Interviewer: The starting design is a 74-residue minibinder against a UspA domain-containing protein from Halobacteria.

The target sequence is: MSEIVFAIDDDEERVGRQVRTVAADLPMRTDDLSVTVLHVFSDNPTGASITQFQTARFAEEELEAAGIDVELVGRGGDPSTEIVGYADEAGADLICLAGRKRSPTGKALFGSVTQDIILTTELPVLIAGDERT

The starting binder is: SISKEEILKLFDELIEELEKQGRKNAKQVIKLAKRLFKKGESPEGMIEFLKDFQEKFNIDSEILDRIIEELEKQ

Predicted structure:
């Protein structure tokens, strides 16, 4: 059983790419996967915040439909710190980050949070691929 | 047959090859494979992983072929 942390934002299309990356592109059986869908809120959310987060519910529905065990987790604070910290605490095997947005020139660029996570964690960090990029 | 440590070295060589080719996600998937191997994933499980990786990422690598061959000897 492999433990994967999905660090999600509020963009359903980007989160949809994360689902496809894990459900279709990883060389693993879906019944060998356990996914935590994690969102880091900029304010300090209370307990119901993650279950009311639309893209978290979207990811949960899509991953469960693919036969993947799912848990939703909300944290508050600095995104890179909380994502790496949660992944370490949970004993995760992989962090999956949202796909990059295309620039006006069509180049894919990493945001600062993504770069911080890659530089900070010892875990593999998979960036949700997009065959159109 | 070669040792676990020698297989881990081959994983590191493959990671380096993929980095040099700019295959960022493929590199990360092999880092996951190496992690699972270190945690005691069976040779059969690793072979299944690596063959599926080879097909899905369209990998043509003598290093990857060597890793699979060495695991098949287990």

How does the binder sit on the target?

Designer: Every structure and outcome here is a computed prediction, and none is a laboratory measurement. On binder helix 2, N25 and Q28 hydrogen-bond to the backbone of a target strand, at I127 and V125 respectively. Binder L32 rests against target D93, which forms salt bridges with binder R35 and K39.

Helix 3 covers a target loop. Binder F49, D52 and F53 gather around target P27, joined by V29 from helix 2. Binder E48 pairs with target R29, and binder K56 hydrogen-bonds to the backbone of target A24 and L26.

Interviewer: The first step is D52T/Q54K. How does it fare?

Designer: It is superior to the start by the score and becomes the running best. On helix 3, T52 lies against target P27 as the aspartate does, while neither residue at binder position 54 has a lasting contact. The contacts therefore don't explain the gain. A more positive binder may suit a surface with several acidic residues, but neither replacement can be credited alone.

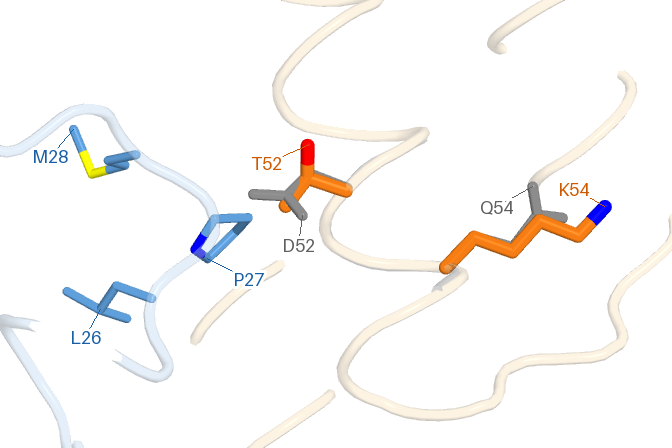
D52T/Q54K beside target L26, P27 and M28, with old side chains in gray, new ones in orange and target residues in blue. Only one of the repeated predictions is pictured each time, with dashes for its possible hydrogen bonds; the description keeps to bonds found in a majority of the models.

Interviewer: What about K24Y, on helix 2?

Designer: By the score it is superior, so it is carried forward. The lysine only grazes target D130, whereas the tyrosine hydrogen-bonds to the backbone of target V125 and lies against I127. Tyrosine plausibly suits this strand because it offers both a polar tip for the backbone and a broad ring for a hydrophobic neighbor.

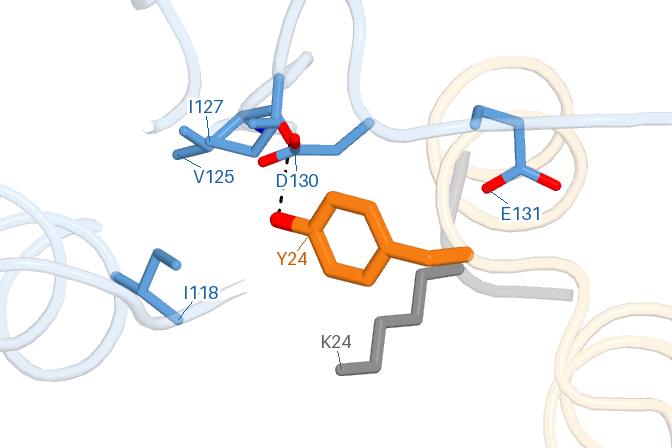
K24Y with target I118, V125, I127, D130 and E131.

Interviewer: What happens with L32N?

Designer: The design is far inferior by the score, and L32 stays. The leucine on helix 2 sits against target D93. With asparagine, the binder has no reliably predicted placement, so there are no new contacts to interpret. A likely problem is that a polar amide is costly to bury where a hydrophobic side chain fits.

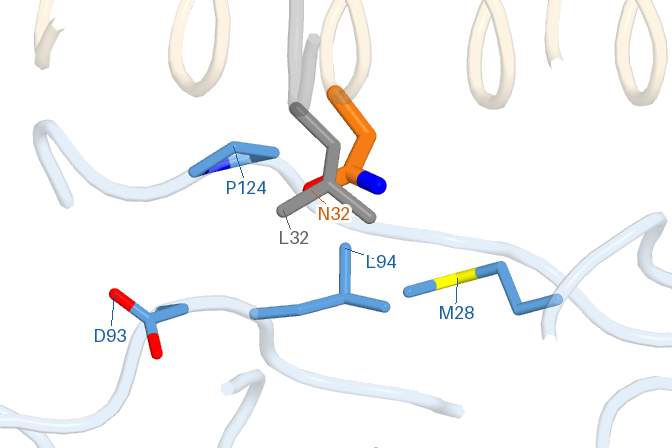
L32N among target M28, D93, L94 and P124.

Interviewer: And E6A, on helix 1?

Designer: It is about level by the score and is not kept. Neither glutamate nor alanine makes a sustained contact with the target. Binder Q28 picks up a contact with target P124, without an evident benefit.

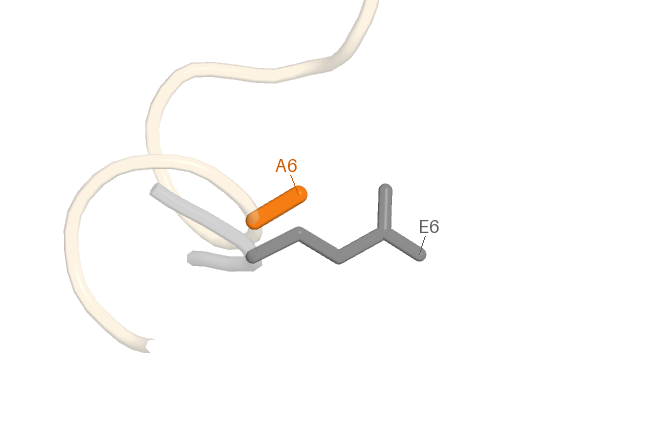
E6A, with no target residue near enough to be drawn.

Interviewer: How does K27A compare?

Designer: The score is essentially unchanged, and the running best stands. Although this position is on helix 2, neither lysine nor alanine engages the target steadily, which probably explains the tolerance.

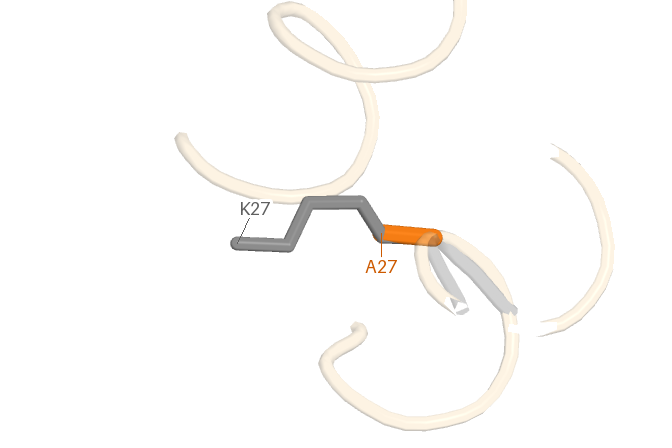
K27A, with no target residue within drawing distance.

Interviewer: What does Y24R do?

Designer: It is inferior by the score, so Y24 remains. Arginine keeps both the hydrogen bond to target V125's backbone and the contact with I127, and binder Q28 gains a contact with target P124. The contacts alone don't account for the drop. Since tyrosine outranks both lysine and arginine here, I infer that a neutral, rigid ring fits better than a flexible, charged chain.

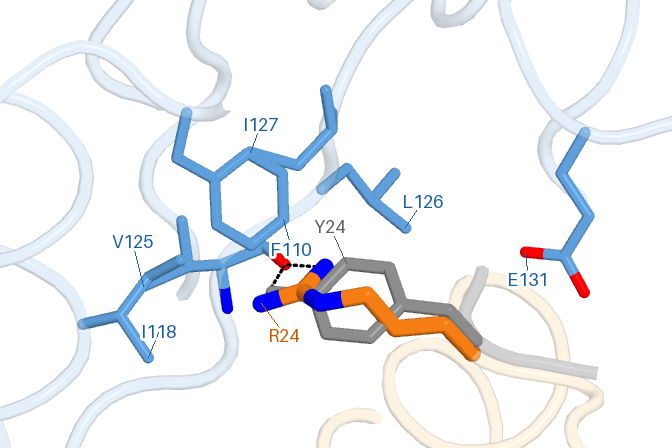
Y24R with target residues including I118, V125, L126 and I127.

Interviewer: Where does V29L/F49I come out?

Designer: Inferior by the score, and both replacements are dropped. Binder V29 and F49 both touch target P27, with F49 also reaching M28. Afterward, binder L29 meets target L126 instead, and binder I49 only brushes P27. Binder L32 gains target L94, but binder R23 loses target T133, and binder K56 loses its bond to target L26's backbone. Looser packing around the proline may be responsible, though this step cannot separate the two replacements.

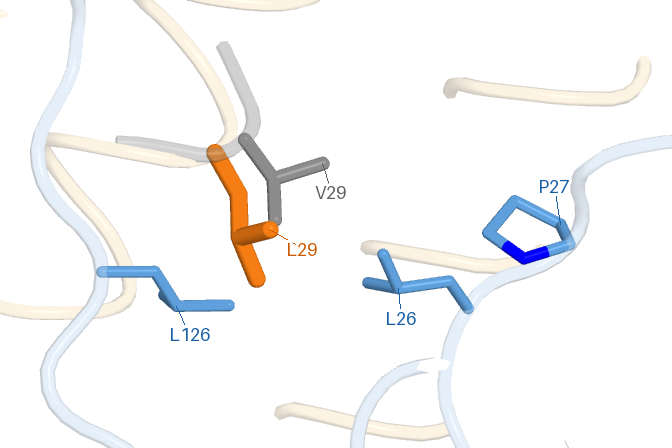
V29L beside target L26, P27 and L126.

Interviewer: What about F57W, on helix 3?

Designer: That design is superior by the score and takes over as the running best. Phenylalanine scarcely reaches target D25. Tryptophan lies against target D25 and R132 and hydrogen-bonds to D25's backbone. Its larger ring system carries an NH donor that phenylalanine lacks, so added reach and hydrogen bonding may both contribute.

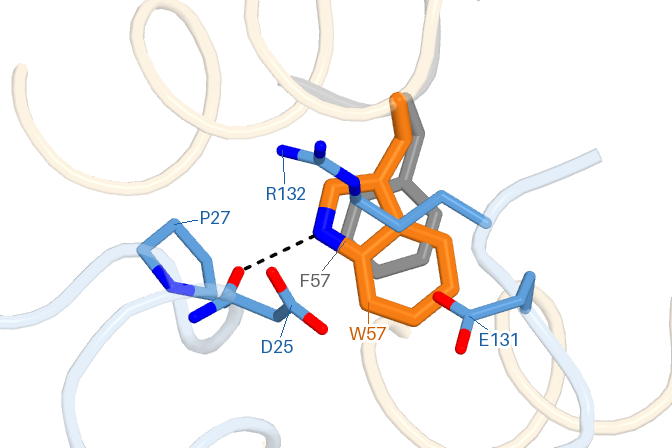
F57W with target D25, P27, E131 and R132.

Interviewer: How does V29S/E48A fare?

Designer: By the score it is far inferior, and it is set aside. Binder S29 gives up valine's contact with target P27 and only skims L126. On helix 3, binder A48 cannot form the salt bridge to target R29. A few packing contacts appear elsewhere, but binder K56 and W57 lose their bonds to the backbone of target A24 and D25. A small polar serine may cover the proline poorly, although its effect isn't isolated.

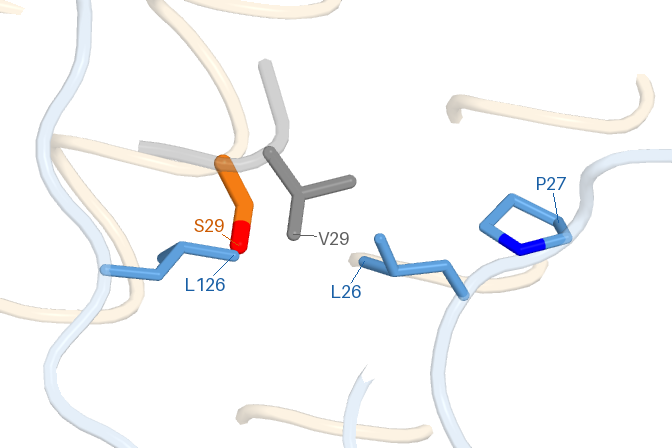
V29S near target L26, P27 and L126.

Interviewer: And Q28W, on helix 2?

Designer: It is far inferior by the score, so Q28 stays. Glutamine fits against target P124, V125 and L126 while hydrogen-bonding to V125's backbone. Tryptophan touches target I118, P124 and V125 but makes no such bond. Binder Y24 also loses its hold on target V125 and I127, suggesting that the bulky ring displaces its neighbor from the strand.

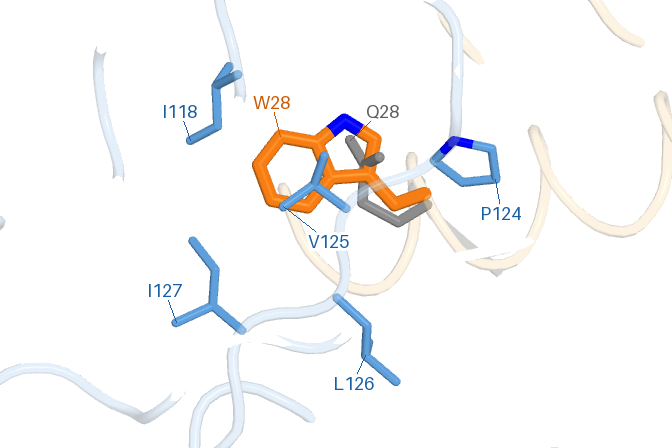
Q28W with target I118 and P124 through I127.

Interviewer: What comes of R23L/K56Y?

Designer: The pair is inferior by the score and is not adopted. In a binder loop, R23 bonds to target R132's backbone and rests on T133, while leucine hardly touches T133. On helix 3, binder K56 hydrogen-bonds to target A24 and, through its own backbone, to R132. Tyrosine instead lies against target A24, D25 and R132 and bonds to D25. Binder W57 loses its bond to D25, and binder Q28 loses target L126. The new contacts apparently don't repay those lost, but either replacement could be responsible.

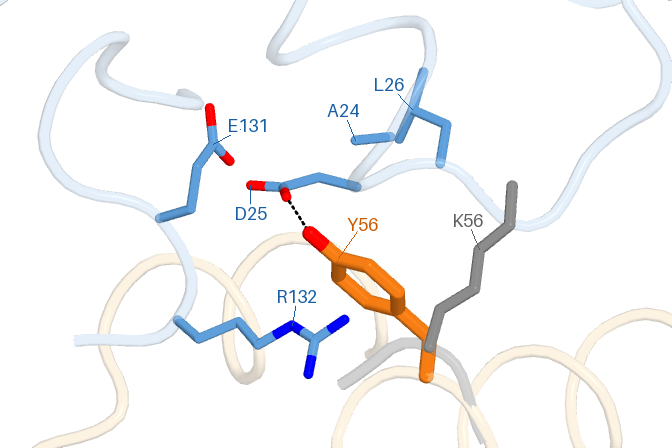
K56Y with target A24, D25, L26, E131 and R132.

Interviewer: What is the result of F53W/W57L?

Designer: A design far inferior by the score, leaving the running best in place. Binder W53 extends from target P27 to D25 and L26. Binder L57, however, gives up tryptophan's contacts with target D25 and R132 and merely grazes T133. Binder K56 gains a salt bridge to target D25 but loses its bond to R132, and binder V29 comes off target P27. Extra bulk at 53 seems no substitute for tryptophan at 57, and might itself crowd the loop.

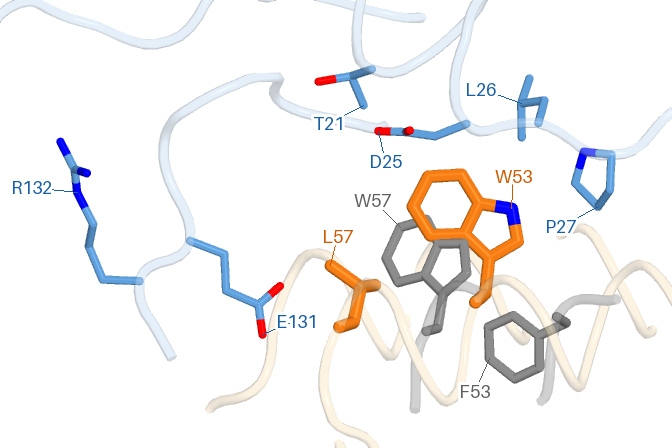
F53W/W57L with target residues including D25, L26, P27 and R132.

Interviewer: How about N25K/E48W?

Designer: It is inferior by the score, and neither replacement is kept. Binder K25 retains asparagine's contacts with target L126 and I127 and adds bonds to the backbone of G129, E131 and T133. Binder W48 trades the salt bridge for packing against target P27, M28 and R29. Meanwhile, binder Y24 gains a backbone bond with target T133 but leaves I127, and binder Q28 leaves target L126. Close packing on the strand may matter more than extra bonds to the target's terminal loop, though the two effects are entangled.

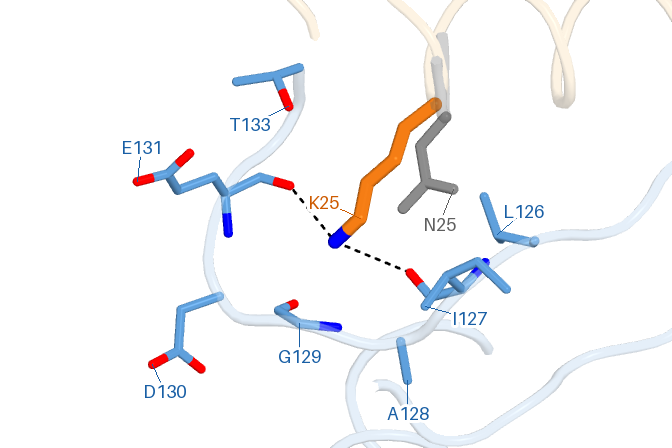
N25K with target L126 through E131 and T133.

Interviewer: What happens with E48R/T52S?

Designer: It roughly ties the running best by the score and is not carried forward. Binder S52 touches target P27 as threonine does, and binder N25 gains a contact with target E131. Binder R48 has no stable partner, so the salt bridge to target R29 disappears. That bridge may be dispensable, unless the other changes compensate.

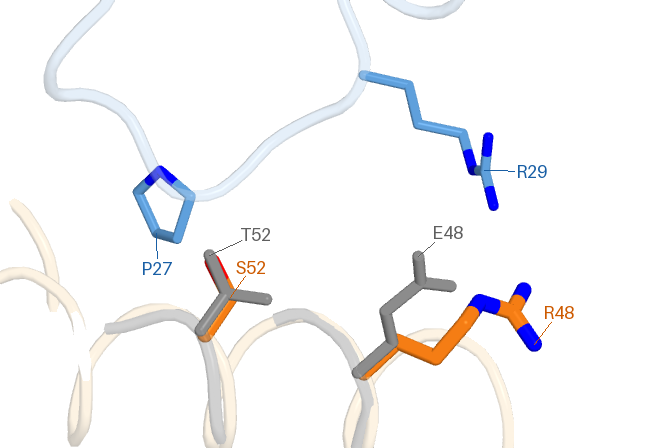
E48R/T52S beside target P27 and R29.

Interviewer: How does F49L compare?

Designer: By the score it is inferior, so F49 is retained. Leucine keeps target M28 but loses P27, as does binder V29. Binder F53 gains target L26, while binder K56 loses its bonds to target A24 and R132. Isoleucine at 49 also covers P27 poorly, so the aromatic ring probably supplies a reach and a flat face that both smaller side chains lack.

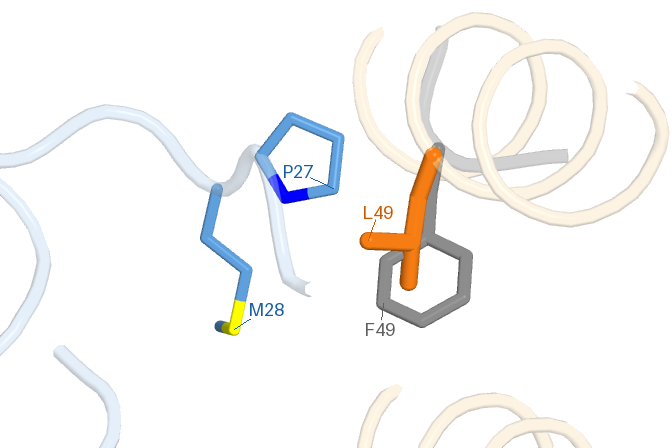
F49L beside target P27 and M28.

Interviewer: And E48D?

Designer: There is little difference by the score, and E48 stays. The shorter aspartate loses the salt bridge to target R29 and finds no other steady contact. Because this replacement comes alone, it is cleaner evidence that the bridge adds little to predicted binding.

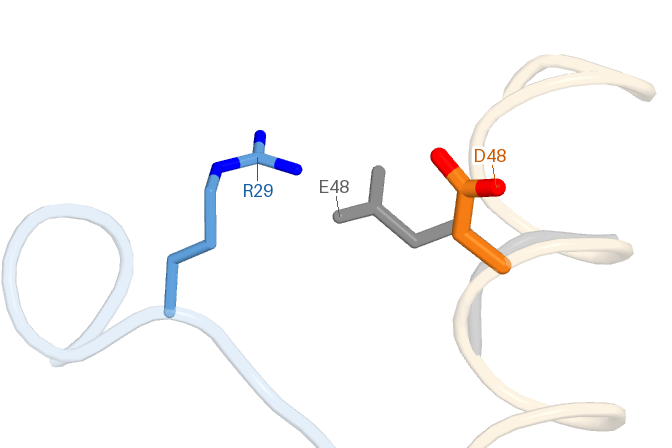
E48D with target R29.

Interviewer: What does N25Y/R35K do?

Designer: It is far inferior by the score and is discarded. Binder Y25 touches target L126, D130 and E131 but lacks asparagine's bond to I127's backbone. Binder K35 keeps arginine's packing and its salt bridge to target D93, but not the bond to A92's backbone. Binder Y24 also loses target I127, and binder K56 and W57 lose bonds to target R132 and D25. The missing hydrogen bonds are a plausible cause, with neither replacement singled out.

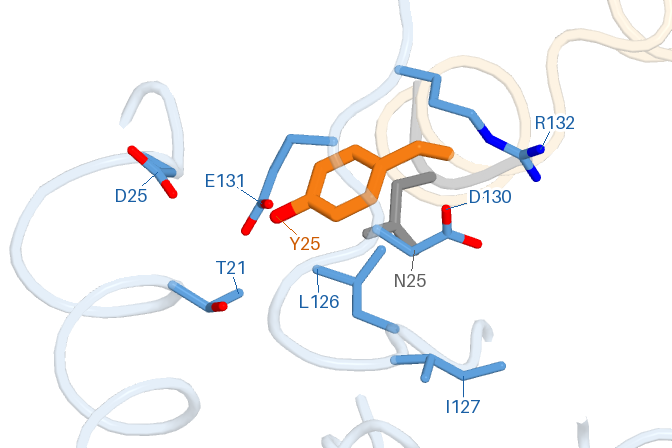
N25Y with target residues including L126, I127, D130 and E131.

Interviewer: Which design is best overall?

Designer: The one carrying K24Y/D52T/Q54K/F57W. It is far superior to the start by the score, and its interface is predicted with confidence.

Its sequence is: SISKEEILKLFDELIEELEKQGRYNAKQVIKLAKRLFKKGESPEGMIEFLKTFKEKWNIDSEILDRIIEELEKQ

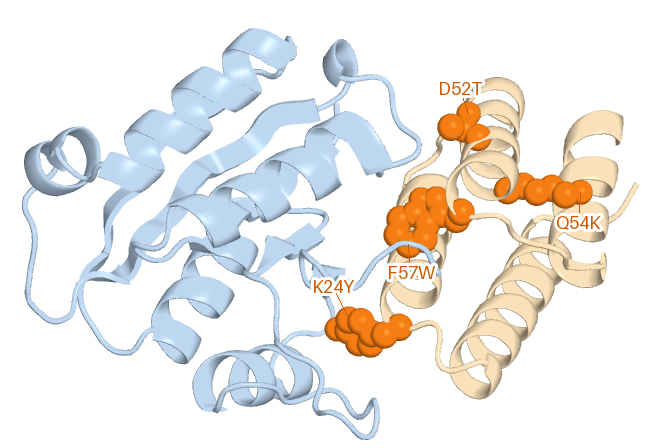
The whole final complex, with the target in pale blue, the binder in pale orange and the side chains of K24Y/D52T/Q54K/F57W as orange spheres.

Interviewer: So what does this target want from a binder?

Designer: The predictions favor side chains that hydrogen-bond to the target's backbone while packing closely beside it. Along target V125 to I127, that means tyrosine at binder position 24, with the amides N25 and Q28. By target D25 and R132, it means tryptophan at binder 57. Binder R23, R35 and K56 also bond to backbone, though the evidence for keeping them comes from paired replacements.

They also favor leucine at binder 32 and hydrophobic cover for target P27, most clearly from binder F49, alongside V29 and F53. Binder T52 and K54 are supported only as a pair, while positions 6, 27 and 48 tolerate the single replacements tried.

The things to avoid are asparagine at binder 32, a bulky ring at 28, a flexible positive side chain at 24 and a smaller aliphatic one at 49. More broadly, the predictions disfavor adding contacts at the expense of the fit on the target's strand and proline loop.